# Interface edits in an antibody Fv designed against SEL1L family member 3

Target, SEL1L family member 3 (possibly a single domain of the protein): CFSLNPCDSSFFSIFVIYFRHEALLHYVLAAEAGIEVSQTNLAHICEEKPELARRYLATNCVWRYYNFSISQINAPAFAYLKMGDFYYYGYQNHSKDLELSVRMYAKAALEGESQGFFNLALLMEEGNSIPPYILDHLEINRTLHSSNISILQELYQR

Starting Fv, with the heavy and light chains each numbered sequentially: VH: QVQLQESGPGLVKPSQTLSLTCTVSGGSITDGLYDYSWIRQPPGKGLEWIGVIFMRRKPSYSPSLKSRVSISWDTSKNQFSLKLSSVTPADTAVYYCARLNDNPLSGGLGYWGQGTMVTVSS VL: QSALTQPPSVSGTPGQSVTISCAGANNDIGAYDYVSWYQQLPGTAPKLMIYKVSTRPSGIPDRFSGSKSGNTASLTISGLQAEDEADYYCASYVSGGRWVFGTGTKLTVL

All structures and binding outcomes described here are computational predictions, and none has been measured.

## 1. Light Y93W

Light Y93W, in CDR-L3, is predicted to be severely damaging relative to the starting design, which is the first incumbent. Light Y93 rests against target P132 and Y133 and forms a hydrogen bond with target D136, all within one helical segment. With tryptophan, the complex cannot be modelled with confidence, so the new contacts are unknown. Tryptophan remains aromatic but is wider and lacks the phenolic hydroxyl, suggesting that this site needs the particular shape and hydrogen-bonding geometry of tyrosine. The edit is discarded.

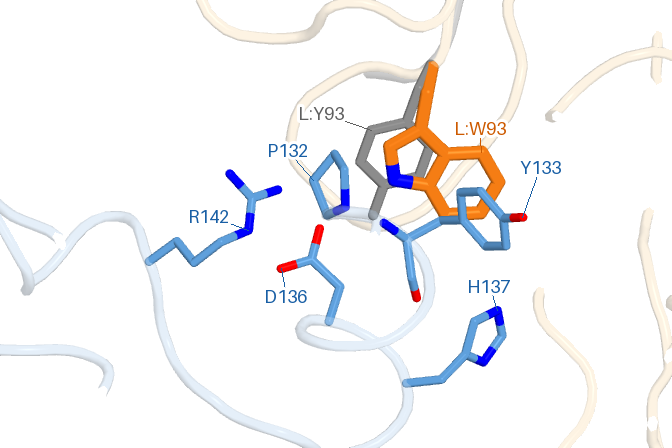
Light Y93W overlaid on the earlier design's pose near target P132, Y133 and D136, with the old side chain in gray, the new one in orange and target residues in blue. Here and below, any dashes link polar atoms that lie close in one sampled model; the text follows the consensus of the predictions, so the two can differ.

## 2. Light W99T

The modelled interface deteriorates sharply with light W99T, also in CDR-L3. In the incumbent, the indole of light W99 lies against target Y133, whereas the threonine design yields no reliable binding arrangement. A short, branched side chain offers little of the flat surface of an indole, so the edit probably removes support from the target tyrosine. Tryptophan at this position also commonly helps the heavy and light domains fit together, which could add to the cost. Light W99 is retained.

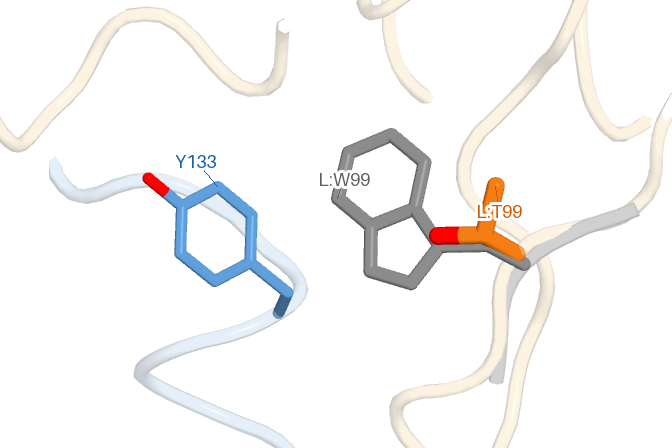
Light W99T placed on the earlier design's pose beside target Y133.

## 3. Heavy G107R

Introducing heavy G107R into CDR-H3 is predicted to impair binding greatly. The glycine only grazes target Y133, and the arginine design has no dependable pose to inspect. Slight contact does not imply spare room: glycine may be what lets the loop pass so close to the target. A long, cationic side chain could crowd Y133 or disfavor the backbone conformation of the loop. The incumbent keeps its glycine.

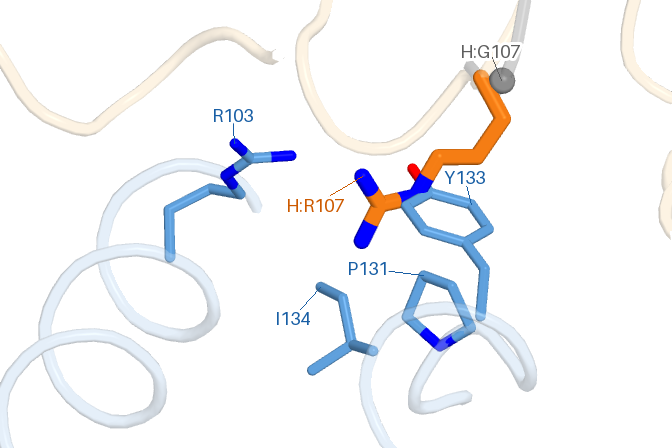
Heavy G107R superimposed on the earlier design's pose, with target R103, P131, Y133 and I134.

## 4. Light G97E

Light G97E, in CDR-L3, is predicted to be damaging. Light G97 makes marginal contact with target D136 and H137, and the placement of the Fv becomes uncertain once it is replaced. Glutamate would bring a negative charge near D136, but it also adds bulk and restricts the backbone. That restriction may matter because the adjacent light G96 forms a backbone hydrogen bond with target D136. This design cannot separate these possibilities, and it is not carried forward.

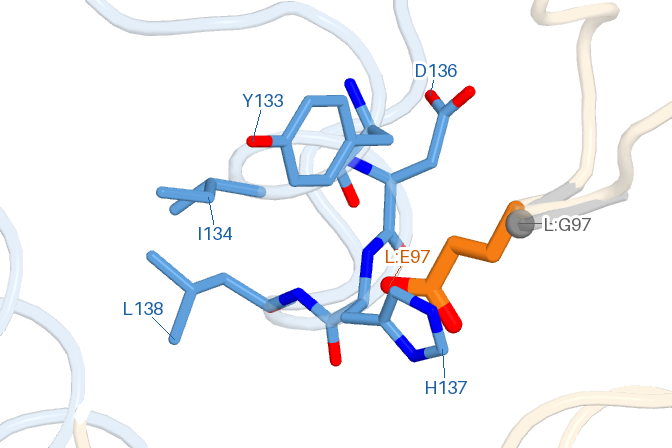
Light G97E overlaid on the earlier design's pose near target Y133, D136 and H137.

## 5. Heavy S60N

With heavy S60N, in CDR-H2, the modelled interface deteriorates. The serine sits at the fringe of the site and just brushes target H137. Asparagine is somewhat larger and still polar, yet the resulting complex is not confidently placed. The weak original contact does not explain the loss. Heavy S60 stays in the incumbent.

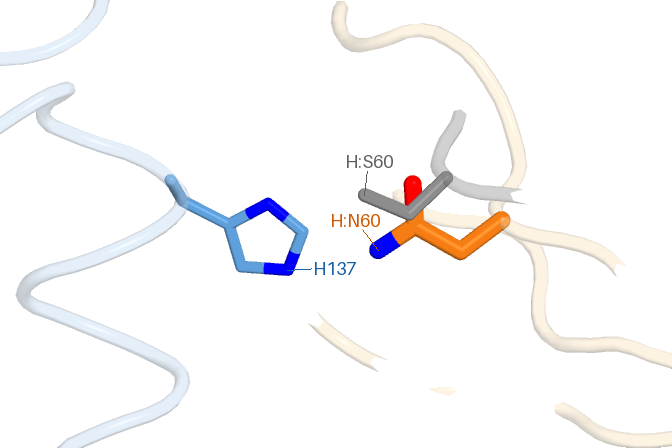
Heavy S60N next to target H137.

## 6. Light G97Q

A large loss in predicted binding follows light G97Q. As with glutamate, the faint contact of the glycine with target D136 and H137 gives way to a complex with no trustworthy geometry. Glutamine is about the size of glutamate but neutral, so repulsion from D136 cannot account for both results. The more consistent inference is that this part of CDR-L3 needs the small size or backbone freedom of glycine. The incumbent is unchanged.

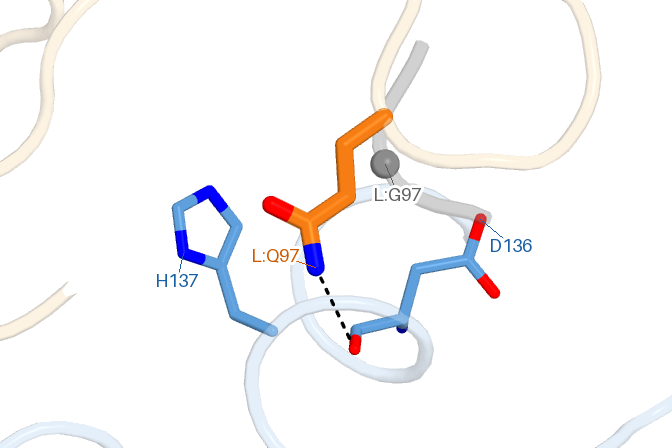
Light G97Q alongside target D136 and H137.

## 7. Light Y93I

Light Y93I is predicted to be strongly damaging. Isoleucine is hydrophobic, but it has neither the ring that covers target P132 and Y133 nor a polar group to offer target D136, and no well-defined complex emerges. With both a larger aromatic and a smaller aliphatic residue faring poorly, hydrophobicity alone appears insufficient here. Tyrosine probably suits the site by combining a flat face with a terminal hydroxyl, although the designs do not show which matters more. Light Y93 is kept.

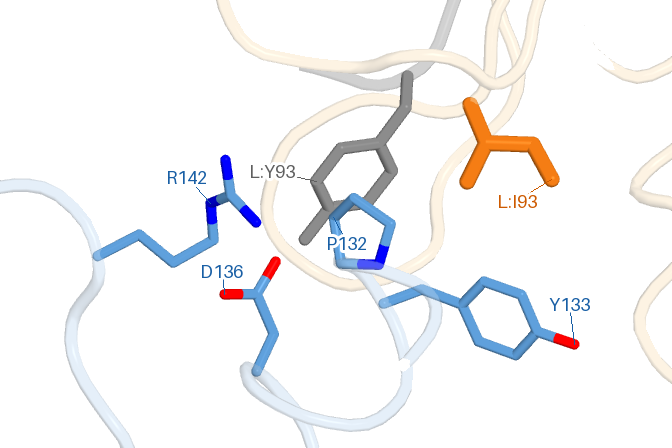
Light Y93I with target P132, Y133, D136 and R142.

## 8. Heavy P104S

The modelled interface deteriorates markedly when heavy P104S is made in CDR-H3. The proline nestles against target E99, L100 and R103, and its backbone forms hydrogen bonds with target R103 and Y133. The serine design cannot be positioned reliably. Serine gives up the nonpolar ring and frees the backbone, so it may both lose surface contact and loosen a loop that bridges separate target helices. The edit is dropped.

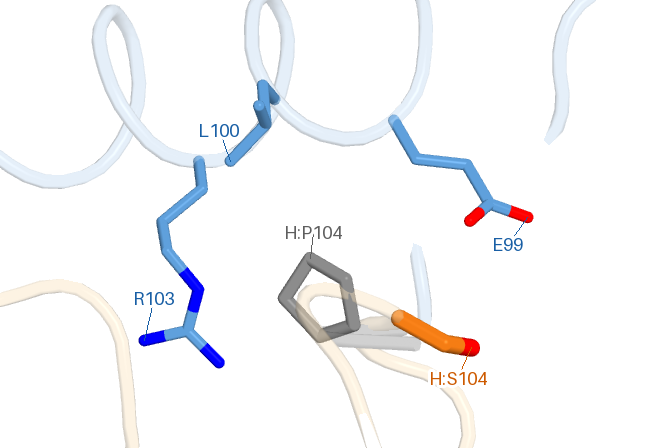
Heavy P104S beside target E99, L100 and R103.

## 9. Heavy R57K

Heavy R57K, in CDR-H2, is predicted to be advantageous. The arginine lies against target L110. Lysine preserves that contact and also engages target E111, with which it forms a salt bridge. Since both residues are positively charged, the benefit probably comes from geometry: the slimmer lysine can run along the leucine while presenting its amine to the glutamate.

Contacts also shift elsewhere. Heavy T30 settles against target S71 and light A31 against target L144, while heavy F54 loses its packing with target Y133 and light Y93 its packing with target D136. The salt bridge may therefore be only part of the explanation. This design becomes the incumbent.

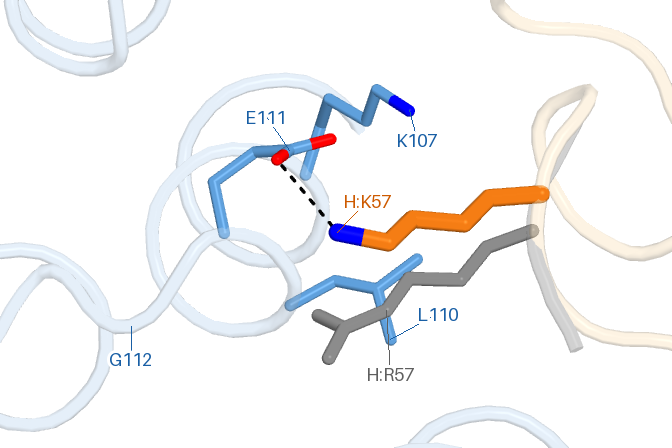
Heavy R57K near target K107, L110 and E111.

## 10. Heavy D35Y

Added to the new incumbent, heavy D35Y in CDR-H1 is predicted to impair binding severely. The aspartate forms a salt bridge with target R103, and the tyrosine design gives no credible pose. Target R103 is also contacted by heavy L33, M55 and P104, so the carboxylate probably compensates a charge that the antibody partly buries. Tyrosine removes that compensation and adds a bulky ring in a closely occupied region. Heavy D35 is retained.

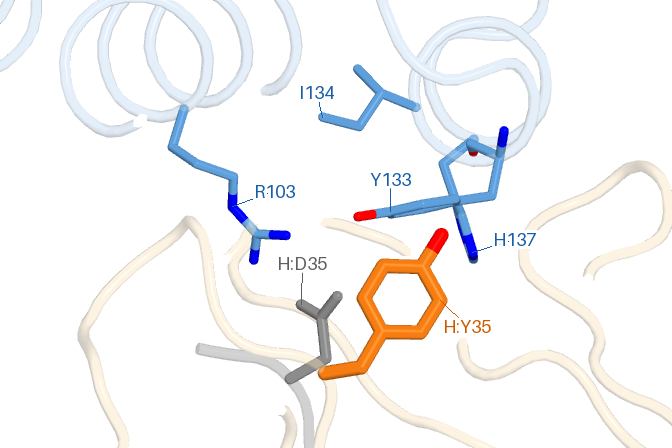
Heavy D35Y laid over the earlier design's pose, with target R103, Y133, I134 and H137.

## 11. Heavy I29N

The modelled interface improves substantially with heavy I29N, in CDR-H1. The isoleucine has no persistent contact with the target. Asparagine lies against target N67 and S71 and forms a hydrogen bond with the backbone of N67. A small amide suits this polar stretch of helix because it can make hydrogen bonds that an aliphatic side chain cannot.

Neighboring loop residues change partners as well. Heavy T30 moves from target S71 to L100, and heavy L33 leaves target L100 while gaining Y80 and K107. The gain may thus reflect a reseating of CDR-H1 as well as the new hydrogen bond. The edit is carried forward, making heavy I29N/R57K the incumbent.

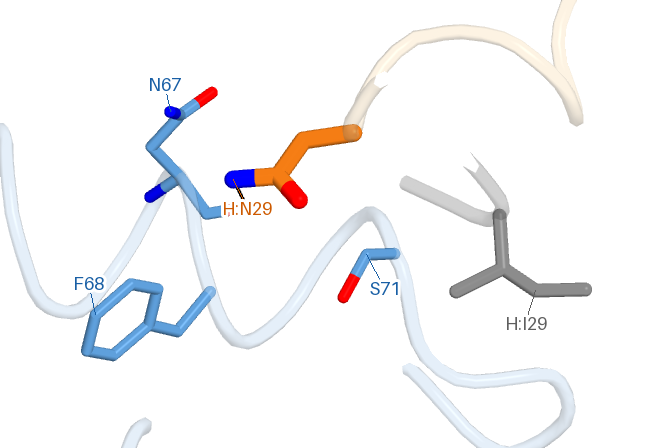
Heavy I29N with target N67, F68 and S71, the old binder being overlaid on the new pose.

## 12. Heavy N103R

Heavy N103R, in CDR-H3, is predicted to be tolerated, with essentially no change from the incumbent. The asparagine forms a hydrogen bond with target E99, whereas arginine makes salt bridges with target D97 and E99. The backbone of heavy L105 also gains a hydrogen bond to target E99, but heavy P104 loses its packing against target R103. The charge pairing may be offset by that loss, or may be worth little if it stays exposed to water. The edit is not adopted.

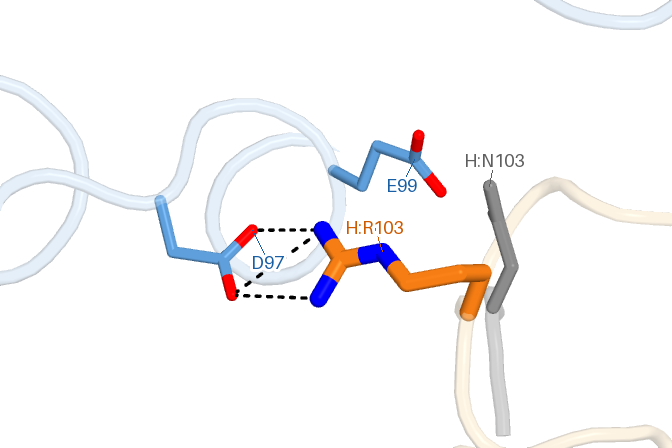
Heavy N103R beside target D97 and E99.

## 13. Heavy N103D

Predicted binding is about the same with heavy N103D. The hydrogen bond to target E99 disappears, and the aspartate is left in only glancing contact with that residue. An acid facing an acidic patch might be expected to carry a penalty, but none is evident. Tolerance of either charge suggests that this side chain contributes little to the interface. The incumbent stands.

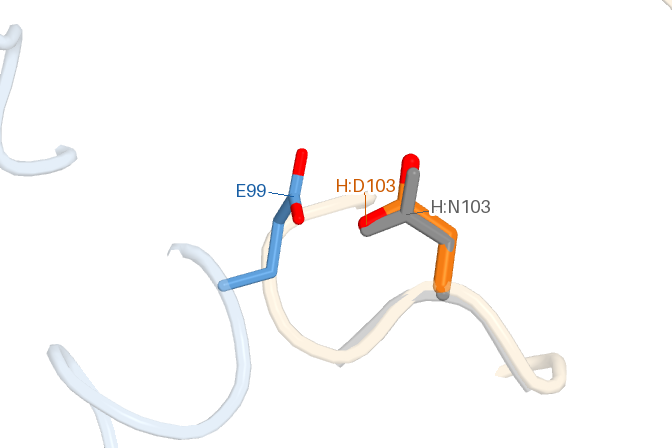
Heavy N103D next to target E99.

## 14. Heavy N103H

Heavy N103H leaves the modelled interface neither better nor worse. Histidine merely skims target E99 in place of the asparagine hydrogen bond, while the backbone of heavy L105 gains a hydrogen bond to the same glutamate. Amide, basic, acidic and imidazole side chains all perform similarly at this position, in contrast to the sensitivity of the adjacent heavy P104. Heavy N103 remains.

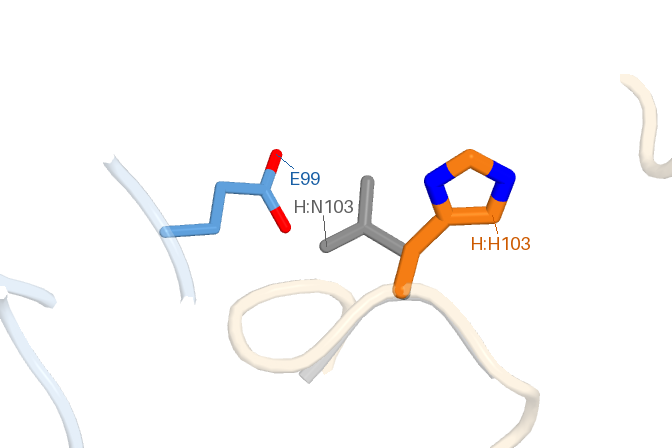
Heavy N103H alongside target E99.

## 15. Heavy S60N

On the heavy I29N/R57K background, heavy S60N is predicted to be tolerated, without a clear gain. Where serine makes only slight contact with target H137, asparagine lies against it and forms a hydrogen bond. Heavy R56 also gains contact with target I73. These additions bring no net benefit, and the edit is not kept.

The same edit is predicted to be damaging in design 5. A better-anchored incumbent may absorb a peripheral change more easily, although the contacts do not establish this. The comparison suggests that an edit's outcome can depend on its background.

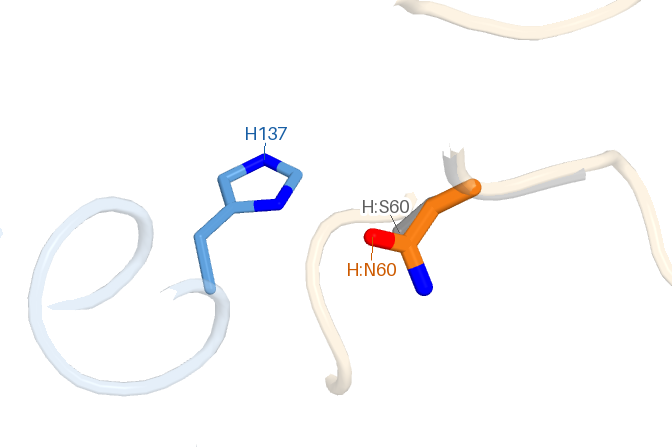
Heavy S60N beside target H137.

## Final design and what the predictions favor

The best design overall is design 11, heavy I29N/R57K, which has a confidently modelled interface and is predicted to bind far better than the starting Fv.

Final sequence: VH: QVQLQESGPGLVKPSQTLSLTCTVSGGSNTDGLYDYSWIRQPPGKGLEWIGVIFMRKKPSYSPSLKSRVSISWDTSKNQFSLKLSSVTPADTAVYYCARLNDNPLSGGLGYWGQGTMVTVSS VL: QSALTQPPSVSGTPGQSVTISCAGANNDIGAYDYVSWYQQLPGTAPKLMIYKVSTRPSGIPDRFSGSKSGNTASLTISGLQAEDEADYYCASYVSGGRWVFGTGTKLTVL

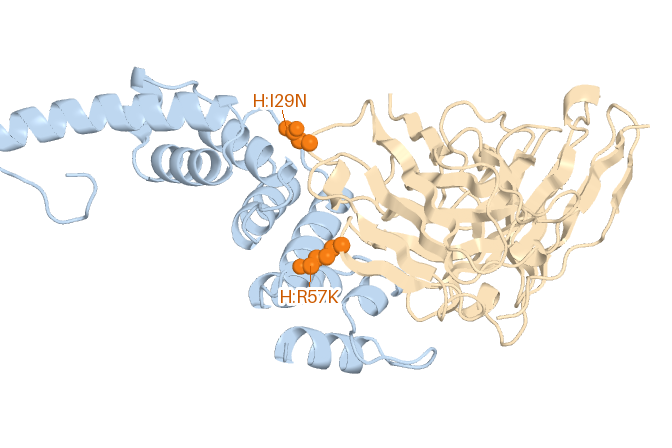
The whole final complex, with the target in pale blue, the binder in pale orange and the side chains that differ from the start as orange spheres.

The predictions favor preserving the residues around target R103 and the P132–H137 helix. Target R103 is best met by the acidic heavy D35 and the rigid, nonpolar ring of heavy P104. Target P132, Y133 and D136 favor a tyrosine at light 93, with the large aromatic light W99 also supporting Y133. Glycine is preferred at light 97 and at heavy 107, whose backbone forms a hydrogen bond with target Y133 in the final model.

Other contacts surround this core, though no edit tests them. Heavy L33, F54, M55 and L105 supply nonpolar surface, light Y32 and Y34 cover target P132, and heavy K58 forms a salt bridge with target E139.

The predicted gains come from a small polar amide at heavy 29, facing target N67 and S71, and a lysine at heavy 57 that spans target L110 and E111. Heavy 103 accepts varied polar side chains without benefit, and asparagine at heavy 60 is at best neutral. The predictions disfavor replacing the close-lying glycines with long side chains, exchanging the light-chain aromatics for differently shaped residues, and giving up the CDR-H3 proline or the acidic partner of target R103. They also caution against counting on an added hydrogen bond or salt bridge alone to improve a design.